Reading mutations in a minibinder against a phage protein

The target is a phage protein from Chromobacteriaceae, or possibly one domain of it.

Target sequence: MQTTSQILNAGQTLAIAEVGAYFQIFESYAPVTVRFMINGKVLMTAEDMEAGFYASPGDGFDRVELTSATQQKVKIGISDGSGGTNRMTGNVNATIQTASSVLNRAIVNVGTVETPLMAQRSDRYGFRVLNSGATNIAIGGPGVTYATAVIVLAAGEVWNEETAPGAAWVAISDAAGGVLKAMELIA

Starting binder sequence: SDDVYVVEVRLKSGRVWRMEFPATVRRALVRSEDFSLYLVRDAEGNATLYVRATGNVVSVSFYLERR

The predicted pose of the binder on its target:
Amino acid sequence: MQTTSQILNAGQTLAIAEVGAYFQIFESYAPVTVRFMINGKVLMTAEDMEAGFYASPGDGFDRVELTSATQQKVKIGISDGSGGTNRMTGNVNATIQTASSVLNRAIVNVGTVETPLMAQRSDRYGFRVLNSGATNIAIGGPGVTYATAVIVLAAGEVWNEETAPGAAWVAISDAAGGVLKAMELIA
Amino acid sequence: SDDVYVVEVRLKSGRVWRMEFPATVRRALVRSEDFSLYLVRDAEGNATLYVRATGNVVSVSFYLERR
């Protein structure tokens, strides 16, 4: 069995393109959703698994995708079972995806009701927003109100998000005519 | 302890799909084309497995394996 330890960022998909017959989570610290795939088709999804989870999908798999709502280190194992031993063979091809491009967004017009700012996107590793208008603009997760927001940008202020950049984010202005500029750091 | 709950799903194809969950699990949800599994353990430690399956499933085994 080949074991590997990897950092799984919140909202990020960790893809392991490895042919195998057996999978196990040896170490994890928060729930991990595991998708087993073959030839681009999802065979099985195990939601919110813990360390000690083991699976042997009967058709085998050529790819495993891990996601988590929480950044964590995970230790996993994959084995093809060849040779009649309990040892896994083969290489675990885990790709740590880092930003390799910058997406410059169109200007975002923000009204006094919740405006989408960032859709959930597992390959976004950072974003920056500038309040380029004259109003005060709150940002937060879906459901935030201007009054409840912790993050409020006055005119000319910038927010850098590197902790939960792949999550969905919204904006709401204290008055009509809010304007944000945004850029995204993408894999 | 290293005890695990084991679920084995046998399909008409003859393929066997095996999953193991640590015996400390509170809940586990697994979905596949031919079956869905929902394992729940209550505060007393009793485990119940709820299964939905298509006609392609021949059998489901559910047991605790002590280690």
């Amino acid at each position: 069995m080949q074991t590997t330890s990897q950092i799984l960022n919140a909202g990020q998909t960790l893809a392991i393109a490895e042919v195998g017959a057996y999978f196990q989570i040896f170490e994890s610290y928060a729930p991990v959703t595991v998708r087993f795939m073959i030839n681009g088709k999802v065979l099985m999804t195990a939601e919110d698994m813990e360390a000690g989870f083991y699976a042997s999908p009967g058709d085998g798999f050529d790819r495993v995708e891990l996601t988590s709502a929480t950044q964590q280190k995970v230790k996993i194992g994959i084995s093809d079972g060849s040779g009649g031993t309990n040892r896994m063979t083969g290489n675990v091809n885990a790709t740590i995806q880092t930003a390799s491009s910058v997406l410059n967004r169109a200007i975002v017009n923000v009204g006094t009701v919740e405006t989408p700012l960032m859709a959930q996107r597992s390959d976004r590793y950072g974003f920056r927003v500038l309040n380029s208008g004259a109003t005060n603009i709150a940002i937060g997760g879906p459901g935030v109100t201007y009054a409840t927001a912790v993050i409020v940008l006055a005119a000319g202020e910038v927010w850098n998000e590197e902790t939960a950049p792949g999550a969905a984010w919204v904006a709401i202005s204290d008055a009509a005519g809010g304007v944000l500029k945004a850029m995204e750091l993408i894999a | 302890s290293d005890d695990v709950y084991v679920v084995e799903v046998r399909l008409k194809s003859g393929r066997v799909w095996r999953m193991e969950f640590p015996a400390t699990v509170r809940r586990a949800l697994v979905r596949s084309e031919d079956f869905s599994l929902y394992l729940v353990r209550d505060a007393e430690g009793n485990a119940t497995l709820y299964v939905r399956a298509t006609g392609n499933v021949v059998s489901v085994s559910f047991y605790l394996e002590r280690r």

Every structure and outcome here is a computed prediction, not an experimental measurement.

Do the binder mutations L29M and V30A compromise binding?

Result: Yes, predicted binding is severely compromised. In the starting design, Leu29 makes a backbone hydrogen bond with the target's Glu47, and Val30 rests against target Met44 and Ala46. Alanine may leave that hydrophobic patch underfilled, but the mutant cannot be placed reliably on the target, and neither mutation can be blamed alone.

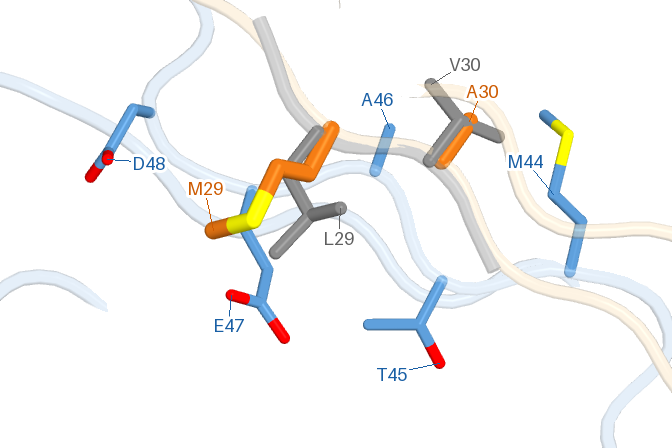
L29M and V30A near target residues Met44 to Asp48, with old side chains gray, new ones orange and target residues blue. Here and below, any dashes link polar atoms that lie close in one sampled model; the description keeps to bonds found in a majority of the models.

Does the W17Y, E20R, L29A mutant retain less affinity than the starting design?

Result: Yes, it is predicted to retain less. Binder positions 20 and 29 keep their backbone hydrogen bonds, and binder Val16 gains one to target Gly58. However, Tyr17 misses the target's Leu43, which tryptophan reaches, and the binder's Arg15 and Met19 lose contact with target Gly58 and Ala55, respectively. Thinner packing may explain the decline.

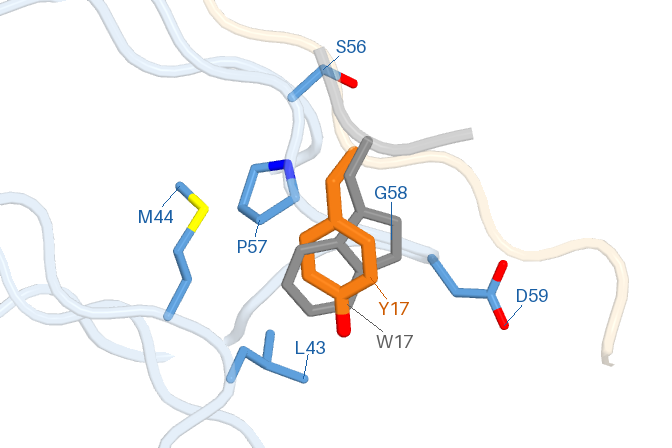
W17Y with target Leu43, Met44, Pro57 and Gly58.

With R18Y and T48K, would the binder hold the target more firmly?

Result: Yes, more firmly in the model, and this mutant becomes the best design so far. Like the arginine it replaces, Tyr18 lies against target Tyr54 and pairs its backbone with target Ser56. An aromatic ring may suit that aromatic neighbour better. Binder position 48 has no lasting target contact before or after, but the pose shifts, and the credit belongs to the pair.

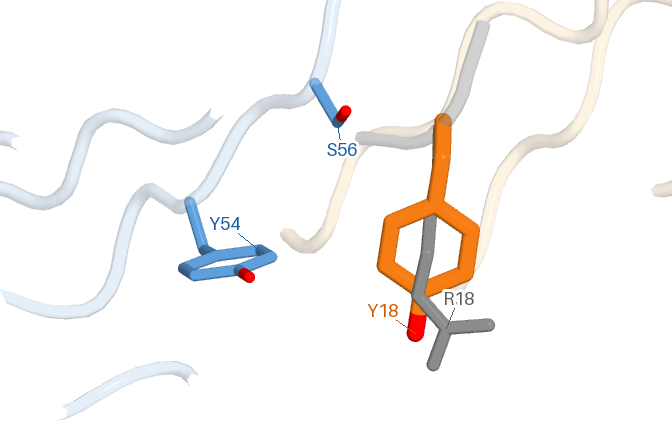
R18Y beside target Tyr54 and Ser56.

Should we expect R26K to boost binding?

Result: No, expect little change. Either side chain on this binder loop only grazes the target's Glu50, and the positive charge is conserved. Arg26 stays.

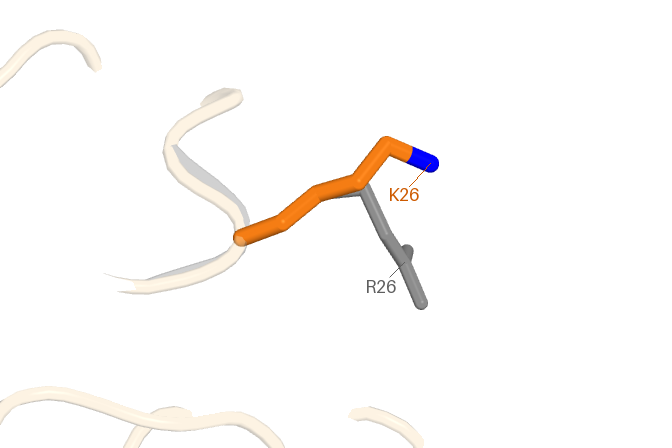
R26K, with the old binder overlaid on the new pose and no target residue near enough to draw.

Does L29F leave binding unchanged?

Result: Yes, predicted binding is about the same, so Leu29 is kept. Both residues lean on target Glu47 and hydrogen-bond to its backbone, suggesting that the larger hydrophobic group fits but adds little.

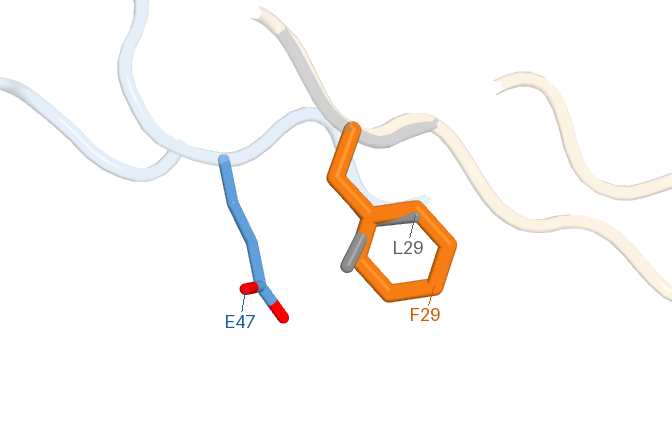
L29F next to target Glu47.

How does R15Q look for binding?

Result: Promising: predicted binding improves, and the mutation is carried forward. Arginine's salt bridge with target Asp59 gives way to a hydrogen bond from glutamine, which also touches target Gly58. The binder shifts, and its Val16 forms a backbone hydrogen bond with that glycine. The shorter, neutral side chain may help this strand settle against the target loop.

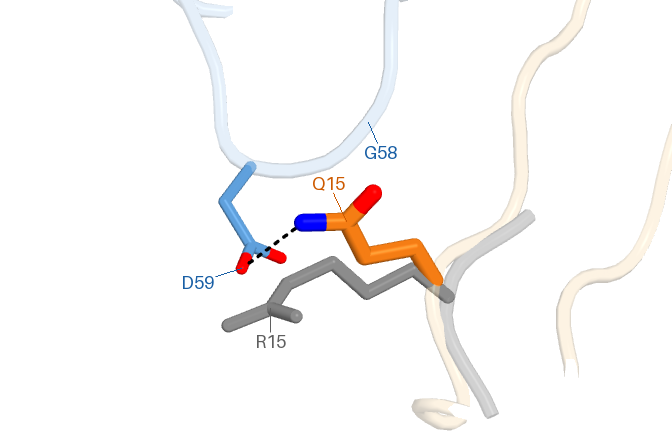
R15Q with target Gly58 and Asp59.

Do V16A and R67E compromise binding?

Result: Yes, modelled binding weakens. Ala16 keeps the backbone bond to target Gly58, and R67E removes a positive charge near target Arg87, which would ordinarily seem helpful. The pose moves, but the contacts do not explain the loss.

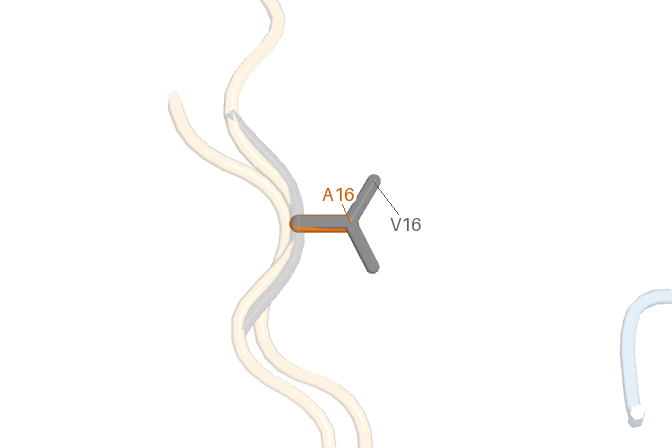
V16A, with the old binder superimposed on the new pose and no target residue within drawing range.

Does the Q15M, Y18W mutant retain less affinity than the best design so far?

Result: Yes, its computed affinity is lower. Met15 still touches target Gly58 and Asp59 but lacks the amide that donates a hydrogen bond to the aspartate. Trp18 keeps tyrosine's contacts in a shifted pose. The less polar side chain, the bulkier ring or both could be responsible.

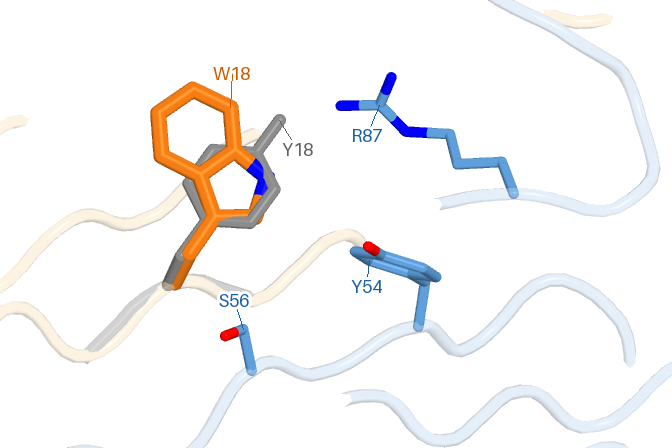
Y18W near target Tyr54, Ser56 and Arg87, with the old binder laid onto the new pose.

With V30T, R31E and R67E, would the binder hold on more firmly?

Result: No, it is predicted to hold far less firmly. Thr30 keeps valine's contacts but brings a hydroxyl to the hydrophobic target residues Met44 and Ala46. Glu31 keeps the backbone bond to target Thr45, yet loses arginine's salt bridge to target Glu47 and may repel that residue. Glu67 has no lasting target contact. The three effects cannot be separated.

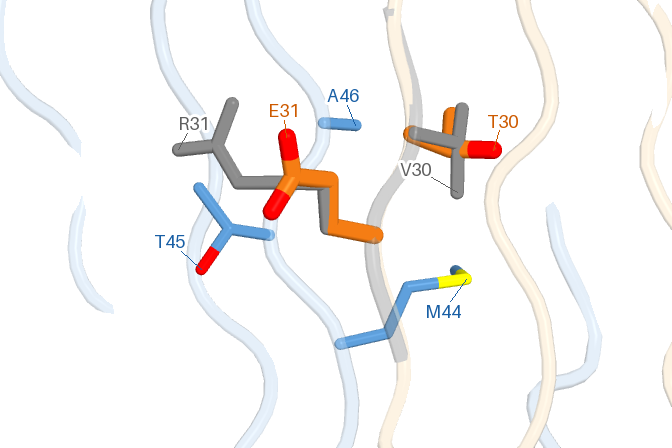
R31E and V30T by target Met44, Thr45 and Ala46, with the old binder overlaid on the new pose.

Should we expect A28Y to boost binding?

Result: No, expect a decline. The binder's Ala28 just brushes target Glu47 and Met49, whereas tyrosine presses against target Asp48 and Met49. The pose also changes, so the added bulk may push the binder out of a better position.

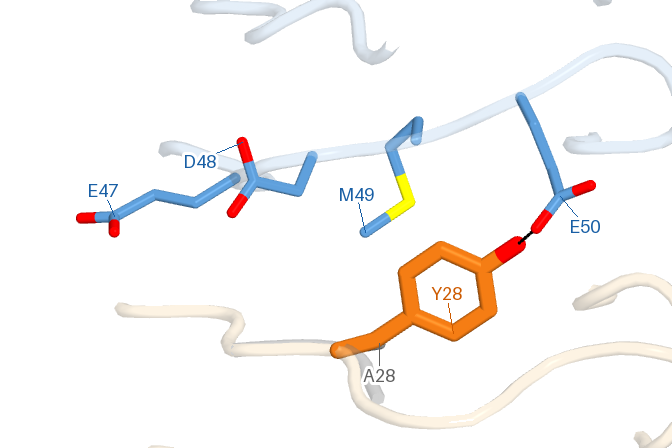
A28Y near target residues Glu47 to Glu50, with the old binder laid onto the new pose.

Do W17F, R31S and L64F leave binding unchanged?

Result: No, predicted binding goes up, and all three enter the best design so far. Phe17 covers the same target residues as tryptophan: Leu43, Met44, Pro57 and Gly58. Ser31 keeps the backbone bond to target Thr45 while giving up the salt bridge to target Glu47, and binder position 64 has no steady contact either way. As the pose shifts, binder Met19 reaches target Phe53, although binder Gln15 loses its hydrogen bond to target Asp59. A better hydrophobic fit may outweigh the lost polar contacts, but no single mutation can take the credit.

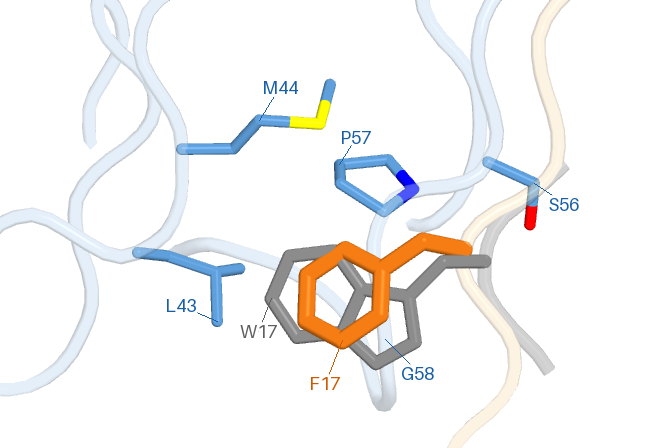
W17F among target Leu43, Met44, Ser56, Pro57 and Gly58.

How do E20P, F21I and R27I look for binding?

Result: Poor; modelled binding deteriorates sharply. Proline has no amide hydrogen, and binder position 20 loses its backbone bond to target Tyr54, along with glutamate's salt bridge to target Arg87. Ile27 gives up a salt bridge to target Asp48, while Ile21 still meets target Met49 and Phe53. New contacts nearby apparently cannot make up for these changes.

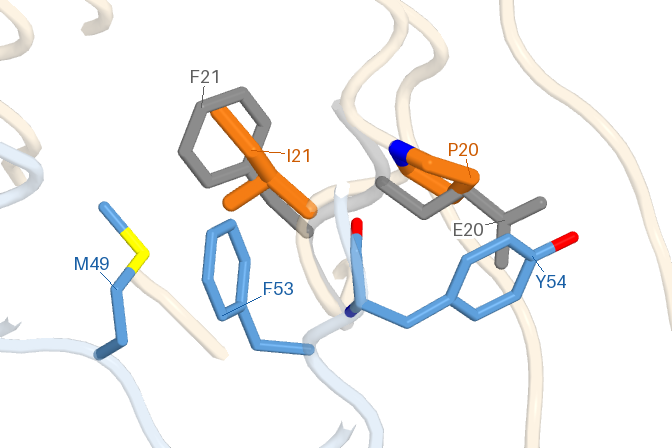
E20P and F21I with target Met49, Phe53 and Tyr54, the old binder superimposed on the new pose.

Do A28Q, S31P and R67W compromise binding?

Result: Yes, the predicted loss is large, and no reliable bound arrangement emerges. Proline at binder position 31 would probably disrupt backbone pairing with target Thr45, though the larger side chains at binder positions 28 and 67 may also contribute.

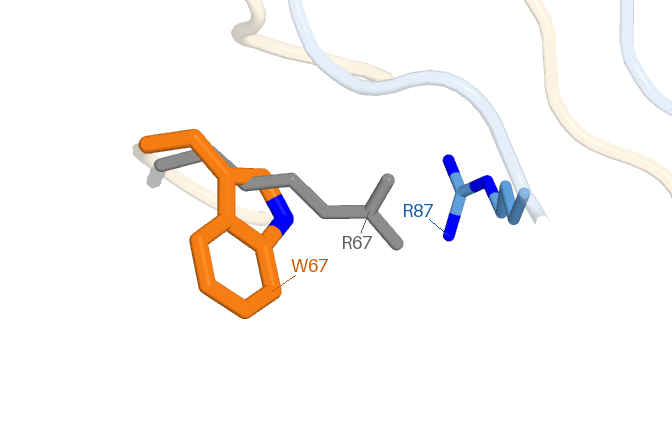
R67W near target Arg87, with the mutant laid onto the earlier design's pose.

Does the L29H mutant retain less affinity than the best design so far?

Result: Yes, far less is predicted, and the binder's placement becomes uncertain. Leu29 pairs with target Glu47 through its backbone, which histidine could also do in principle. Because phenylalanine is tolerated here in an earlier design, histidine's polarity is a likelier cause than its size.

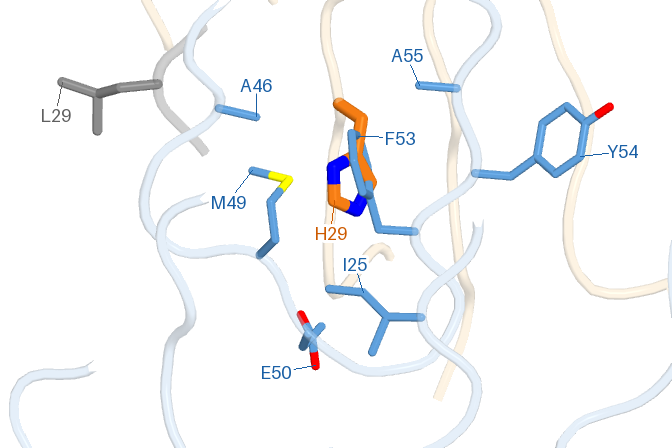
L29H with target residues including Ala46, Met49 and Phe53, the mutant overlaid on the earlier design's pose.

With A28G, would the binder hold the target more firmly?

Result: No, about as firmly as before in the model. Glycine, like alanine, only skims target Glu47 and Met49, so the methyl group seems to contribute little. The binder keeps Ala28.

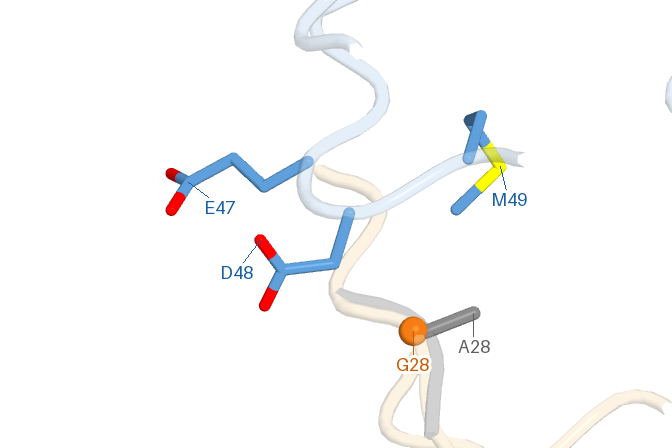
A28G beside target Glu47, Asp48 and Met49.

Should we expect Q15R, A28I and S32G to boost binding?

Result: No, expect a steep decline. Arg15 touches target Asp59 but loses target Gly58, Ile28 finds no steady partner, and Gly32 lacks serine's hydrogen bond to the backbone of target Leu43. Binder Phe17 also comes away from target Leu43 and Met44, and binder Met19 from target Phe53. Together, the mutations appear to loosen the hydrophobic centre of the interface.

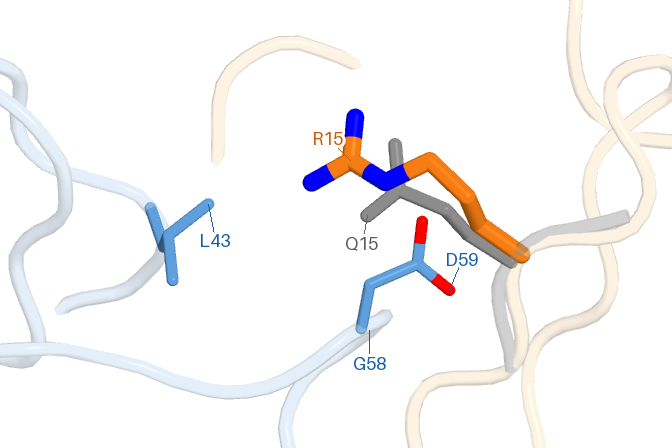
Q15R with target Leu43, Gly58 and Asp59, the old binder laid onto the new pose.

The best design overall carries R15Q, W17F, R18Y, R31S, T48K and L64F. It is predicted to bind far better than the start, and its interface is modelled with confidence.

Final binder sequence: SDDVYVVEVRLKSGQVFYMEFPATVRRALVSSEDFSLYLVRDAEGNAKLYVRATGNVVSVSFYFERR

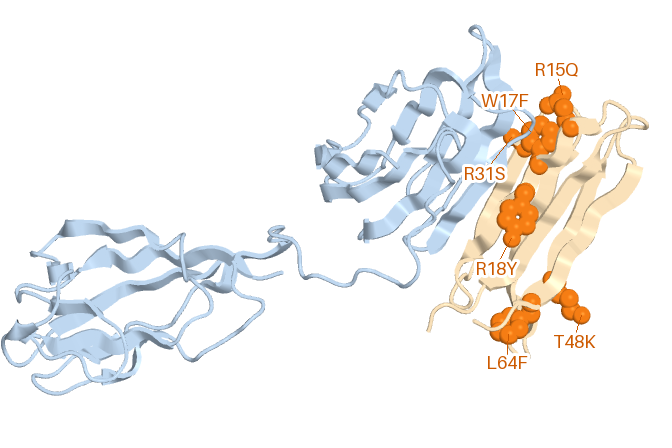
The whole final complex, with the target pale blue, the binder pale orange and side chains that differ from the start as orange spheres.

Against this target, the predictions favor two binder strands that pair with the target's backbone. On one, binder positions 16, 18 and 20 bond to target Gly58, Ser56 and Tyr54. On the other, positions 29 and 31 bond to target Glu47 and Thr45, and Ser32 adds a hydrogen bond to target Leu43. Hydrophobic side chains at binder positions 17, 19, 21 and 30 cover the target's surface around Met44, Met49 and Phe53.

In the binder, the predictions also favor glutamine over arginine at 15, a small residue at 28, and leucine or phenylalanine at 29. Phe17, Tyr18 and Ser31 are supported only as parts of combinations. Binder Glu20 and Arg27 supply charges that complement target Arg87 and Asp48.

The clearest things to avoid are tyrosine's bulk at binder position 28 and histidine at 29. Combined mutants also argue, less directly, against proline in the pairing strands, a smaller or more polar residue at 30, a negative charge at 31 and glycine at 32.